# Fitting a minibinder to an SRPBCC protein

A tryptophan on a target helix, with a glycine beside it and aromatic rings nearby, marks this site on an SRPBCC domain-containing protein from Flavobacteriales. The 69-residue minibinder meets it with two helices and a loop.

Target sequence: MIGNPLIIEKQYNCTIEVLWNAISNPNAMKEWYFDVKGFELEVGNQFEFYAGEYLHECRIEDVFLYHKLVYTWTYPIYEGESEVTFLINPDKEFENYSQLKLIHDGIASFPQDDANFSRNSFEAGWEELLEISLREYVE

Starting binder: DDEEEQERAFERYREVLRVLREEIKEYKRRLARSGDDEDREALEAVIEVLFEEHSYYLGLLFTGEEVNQ

All structures and outcomes here are computed, not measured. Each round mutates the current lead, meaning the best design so far, and mutations carry forward only when the variant takes over that role.

## The helical faces and their edges

Round 1. Does R21Y+L61M+T63M tighten the modelled grip? Binder R21 forms a salt bridge with target E128 and touches I132, binder L61 lies against target A124, G125 and E128, and binder T63 meets target Y54 and the F117 backbone.

Prediction: Seemingly not; the grip loosens greatly. No reliable bound arrangement emerges, so the loss cannot be traced to one mutation.

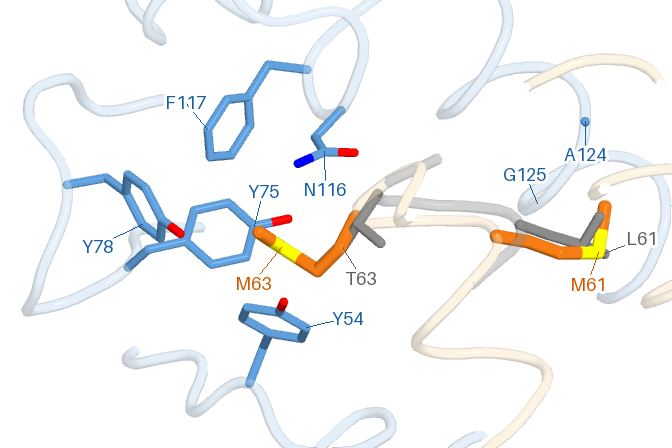
T63M and L61M near target Y54, F117, A124 and G125, with old side chains gray, new ones orange and target residues blue. In every panel, a dashed line is a polar contact in that particular model; some don't hold up in repeat predictions, and the text doesn't count them.

Round 2. Is E48D expected to leave the target more firmly bound? Binder E48 pairs with target K30 but sits near the like-charged D35.

Prediction: No, about as firmly. The shorter aspartate keeps no lasting contact, so losing an attraction and a repulsion together may roughly balance out.

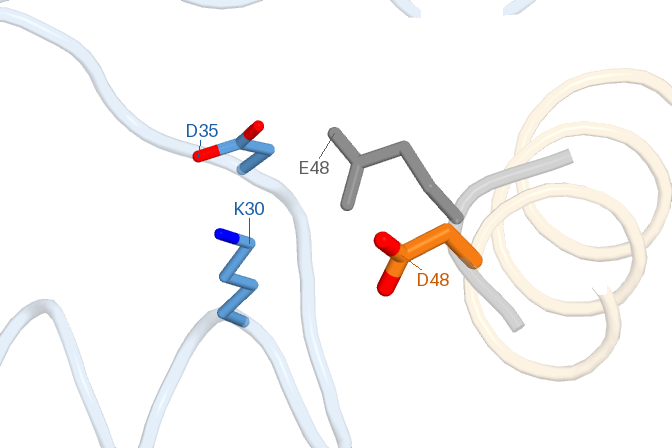
E48D beside target K30 and D35.

Round 3. Is T63S likely to gain or lose affinity? Binder T63, at the end of helix 2, rests on target Y54 and shares a backbone hydrogen bond with F117.

Prediction: Likely to gain, and this becomes the current lead. Serine keeps both interactions and also nestles against target F117. Removing threonine's methyl group probably allows a closer fit.

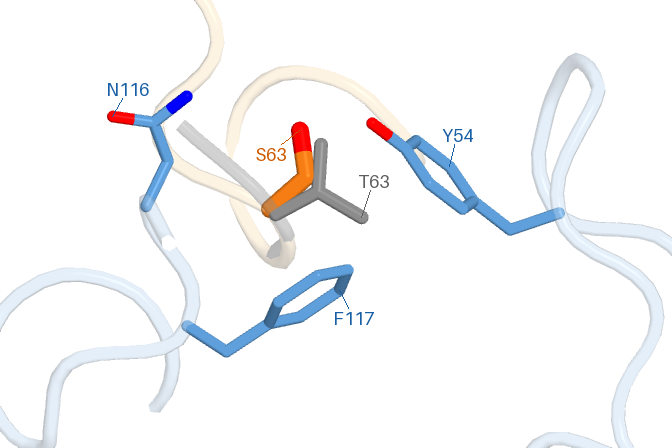
T63S with target Y54, N116 and F117.

## The aromatic pocket and its surroundings

Round 4. What verdict describes the computed effect of Q6H+L58V+F62H? Binder Q6 grazes target N116 and S121, and binder L58 contacts target F34, E128 and L129. Binder F62 occupies a pocket of target F34, W73, F122, G125, W126 and L129.

Prediction: Decline. It is steep, with no convincing complex. A smaller residue at 58 and a polar ring at 62 may suit this greasy surface poorly, though neither is tested alone.

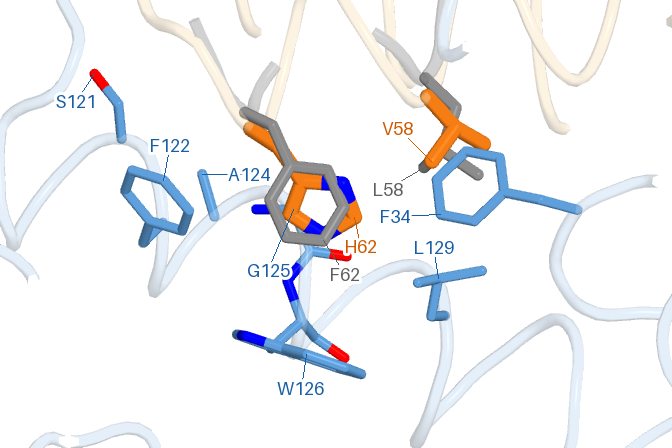
F62H and L58V overlaid on the lead's pose, near target F34, W126 and L129.

Round 5. Is L17Y+E48I+F62Y predicted to be the better binder? Binder L17 leans on target E128, binder E48 pairs with target K30, and binder F62 fills the pocket.

Prediction: No, far worse. The binder's placement becomes uncertain. Burying tyrosine's hydroxyl without a partner could be costly, but the other mutations may contribute.

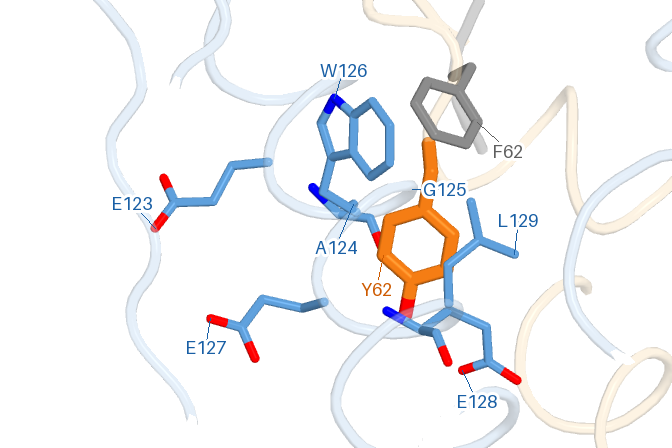
F62Y overlaid on the lead's pose, near target G125, W126 and L129.

Round 6. Does E7N+S63Y+E65I help or hurt? Binder E7 brushes target N120, binder S63 sits against target Y54 and F117, and binder E65 hydrogen-bonds to that same Y54.

Prediction: Hurts. The new tyrosine hydrogen-bonds to target H56 and Y75 but loses the backbone bond to F117. Binder N7 and I65 make no lasting contact, while binder R14 gains a salt bridge to target E128. The added bonds apparently fail to repay those lost.

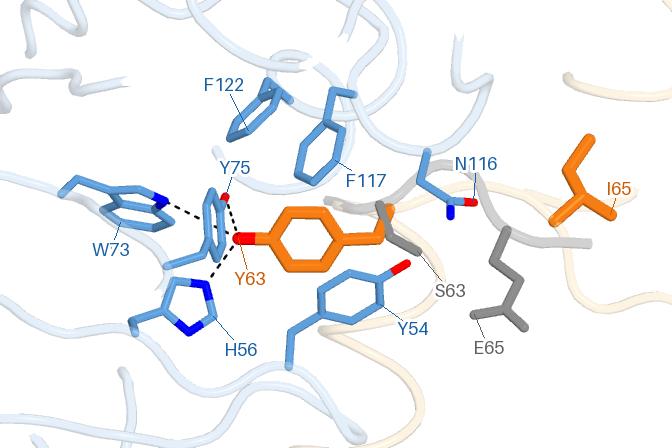
S63Y and E65I with target Y54, H56, Y75 and F117.

## The flanking target helices

Round 7. Does F51W hold the target more tightly in the model? Binder F51, on helix 2, lies against target E31.

Prediction: Seemingly not; the grip loosens. Tryptophan still touches E31, while binder E48 parts from target K30 and D35. That separation costs little in round 2, so the contacts leave this result unexplained.

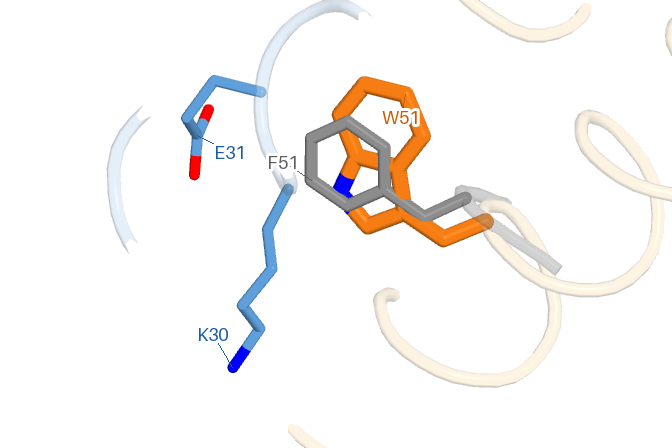
F51W beside target K30 and E31.

Round 8. Is the target expected to be bound more firmly by F10V+L17I+Y56L? Binder F10 covers target S121 and A124, binder L17 meets target E128, and binder Y56 rests on target G52.

Prediction: No, much less firmly. Each replacement only skims the surface, and binder E48 and F51 lose their contacts. Thinner packing probably outweighs new polar interactions from binder Q6 and R14.

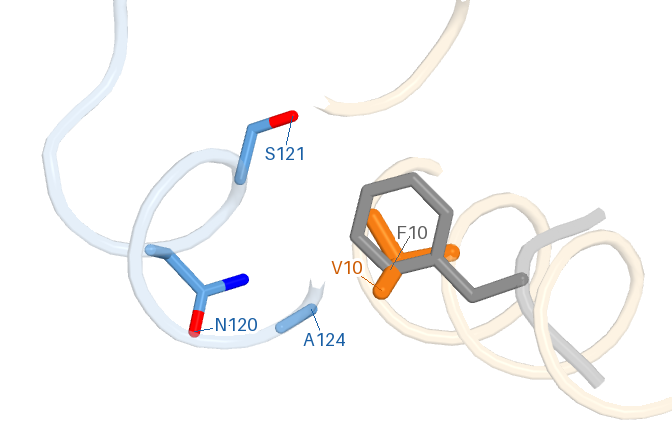
F10V near target N120, S121 and A124.

## The hydrophobic centre and neighbouring loops

Round 9. Is L58W likely to gain or lose affinity? Binder L58 fits against target F34, E128 and L129.

Prediction: Likely to lose a great deal. No dependable binding mode remains after this single mutation, suggesting that the space cannot take a bulky indole ring.

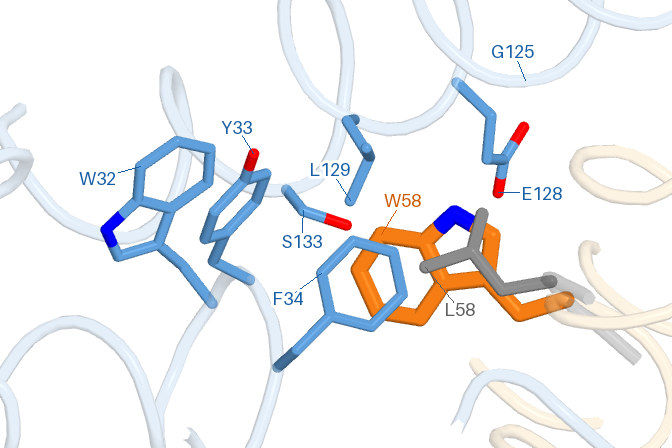
L58W among target F34, E128 and L129.

Round 10. What is the modelled consequence of R21Y+S55R+L58Y? Binder R21 bridges to target E128 and E136, binder S55 bonds to the target backbone at Y50 and G52, and binder L58 adjoins target F34 and L129.

Prediction: Decline. The drop is large and the complex poorly defined. Crowding at 55 and 58 is plausible, as is the cost of removing the charge at 21.

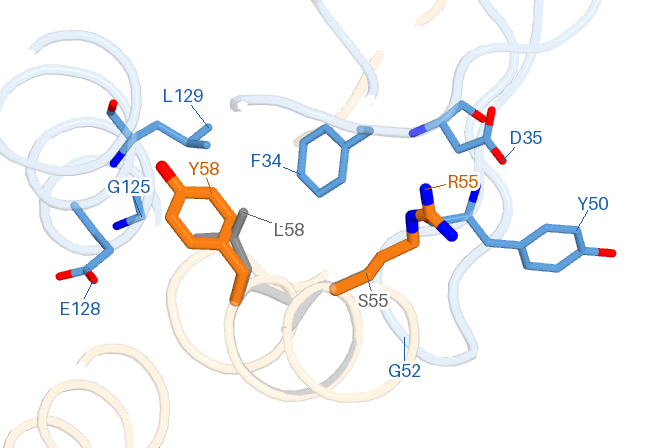
L58Y and S55R overlaid on the lead's pose, near target F34, Y50 and L129.

Round 11. Is E7L+F62Y+G64A predicted to bind better? Binder E7 grazes target N120, binder F62 sits in the pocket, and the binder's loop residue G64 shares a backbone bond with target N116.

Prediction: No, far worse, with no trustworthy placement. F62Y again falls under suspicion, although alanine may also restrict a turn that glycine permits.

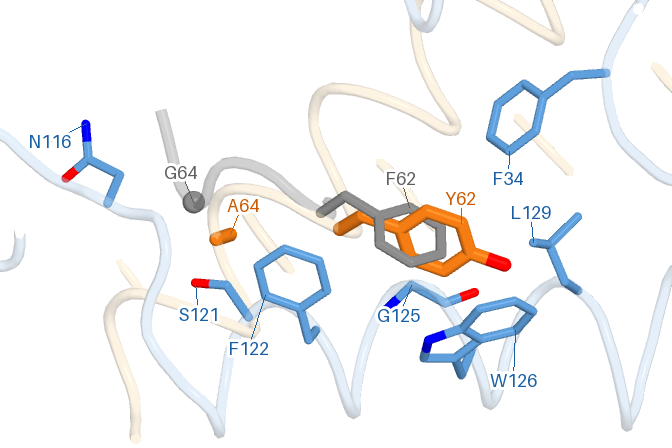
F62Y and G64A overlaid on the lead's pose, near target N116, F122 and W126.

Round 12. Does Q6I help or hurt? Binder Q6, early in helix 1, lightly contacts target N116 and S121.

Prediction: Hurts. Isoleucine finds no stable partner. This polar edge may prefer an amide, though such faint contacts explain little.

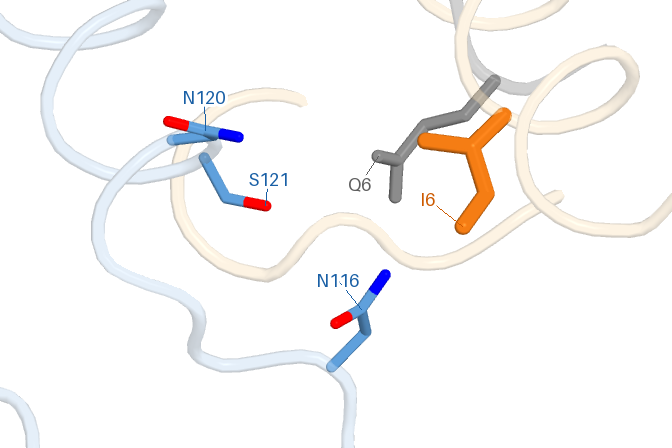
Q6I near target N116, N120 and S121.

## Along the binder's second helix

Round 13. Does E48K+H54Q+Y56N tighten the computed grip? Binder E48 lies between target K30 and D35, binder H54 brushes target S133, and binder Y56 covers target G52.

Prediction: Seemingly yes, and all three mutations enter the current lead. K48 has no steady partner, while Q54 and N56 only graze target E31 and G52, respectively. Binder S55 gains a hydrogen bond to the G52 backbone. Lysine might suit the nearby acidic surface, but no mutation can be credited separately.

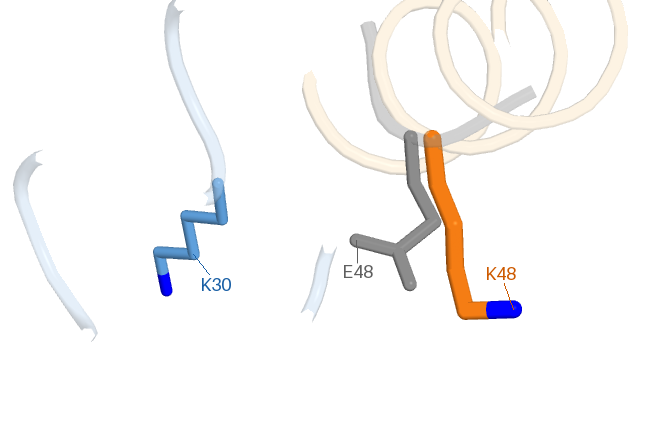
E48K beside target K30.

Round 14. Is S55A+N56Y+L58I expected to secure the target more firmly? Binder S55 bonds to the backbone of target Y50 and G52, binder N56 skims that glycine, and binder L58 touches target F34, E128 and L129.

Prediction: Yes, more firmly, making this the current lead. A55 settles against target F34, and I58 keeps F34 and L129. The restored Y56 lies along target G52 and E53 and hydrogen-bonds to both. Binder R21 and Q54 gain bonds to target S133 and the E31 backbone, respectively, although binder F62 loses a backbone bond to target S121. Together, the mutations may seat the helix more snugly.

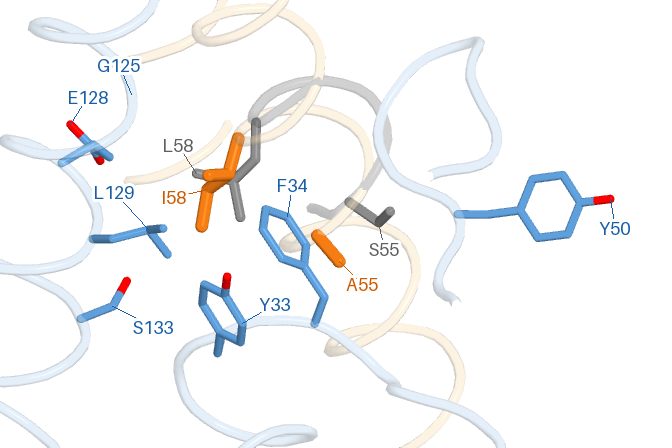
L58I and S55A with target F34, Y50 and L129.

Round 15. Is affinity likely to rise or fall with F51V+F62M+V67A? Binder F51 rests on target E31, binder F62 fills the pocket, and binder V67 just reaches target E53.

Prediction: Likely to fall sharply. Methionine stays in the pocket but misses target F34, V51 merely brushes target K30, and A67 has no lasting contact. Binder Q54 also loses its hydrogen bond. Giving up the broad surface of either ring could explain the fall.

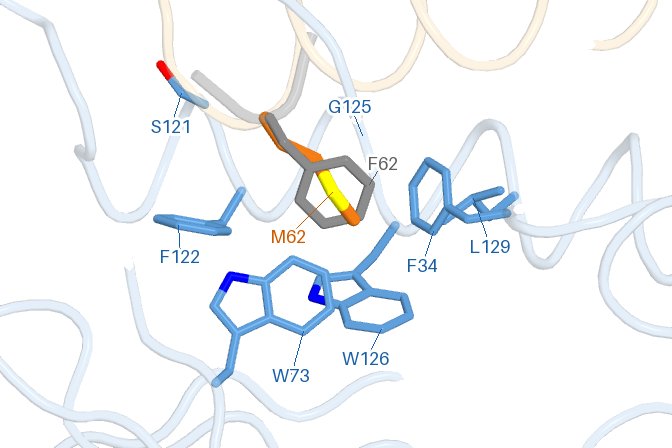
F62M among target F34, W73, F122 and W126.

Round 16. Which word sums up the computed effect of R21N+A55W+S63I? Binder R21 engages target E128, I132 and S133, binder A55 touches target F34, and binder S63 meets target Y54 and F117.

Prediction: Decline. It is large, even though W55 reaches target K30 and D35 and I63 reaches target Y75. The salt bridge from binder position 21 disappears, along with hydrogen bonds from 54, 56, 63 and 65. The larger side chains may prop the helix out of place.

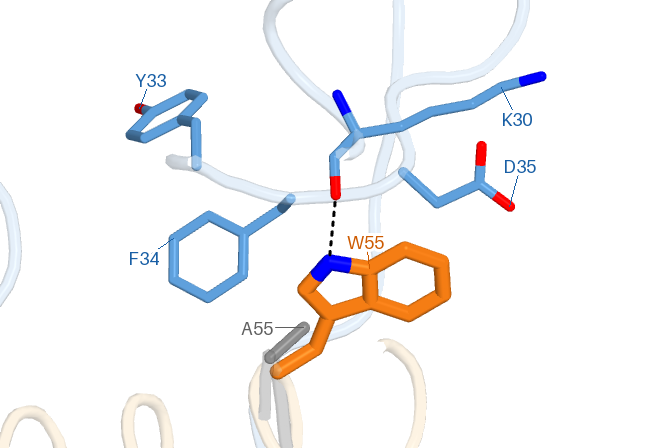
A55W near target K30, F34 and D35.

Round 17. Is R21L+I58V+L60G the better predicted binder? Binder R21 pairs with target E128, binder I58 contacts target F34 and L129, and binder L60 lies on target G52.

Prediction: No, worse. L21 touches target E136 but cannot form a salt bridge, V58 keeps its partners, and G60 loses contact. Binder Q54 and Y56 lose bonds to the target backbone. Lost charge, reduced packing and glycine's tendency to destabilize helices may all contribute.

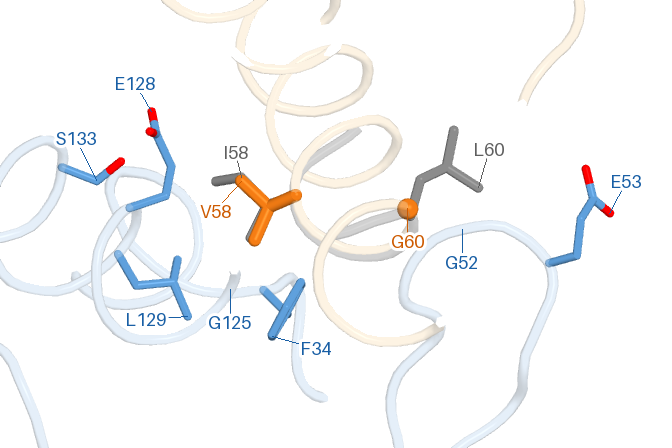
I58V and L60G with target F34, G52 and L129.

## The whole interface

The best design comes from round 14 and carries E48K+H54Q+S55A+L58I+T63S. It is predicted to bind far better than the start, with a confidently modelled interface.

Final binder: DDEEEQERAFERYREVLRVLREEIKEYKRRLARSGDDEDREALEAVIKVLFEEQAYYIGLLFSGEEVNQ

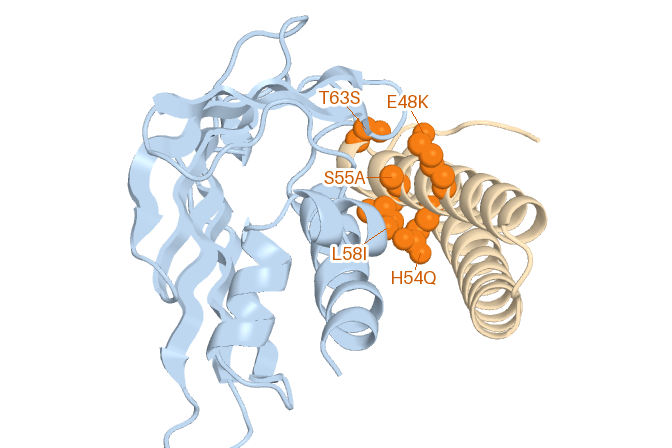
The final complex, with the target pale blue, the binder pale orange and side chains that differ from the start as orange spheres.

The predictions favor a hydrophobic centre, with binder F62 in the pocket around target W126, isoleucine or leucine at binder 58, and binder L61 alongside. Small side chains suit binder 55 and 63, where the target's backbone comes close. Serine at 63 is the only gain isolated by a single mutation; alanine at 55 succeeds as part of a group.

Around that centre, the favored binder keeps aromatic rings at 10, 51 and 56, glutamine at 6 and 54, and glutamate at 65 for target Y54. Binder R21, K25 and K28 supply positive charges for target E128, E136 and E31, respectively, although those lysines are never varied.

The predictions argue directly against tryptophan at binder 51 or 58 and isoleucine at 6. Through combined mutations, and so less certainly, they also discourage replacing binder F62 or R21 and adding bulk at 55 or 63, even when that bulk brings new contacts.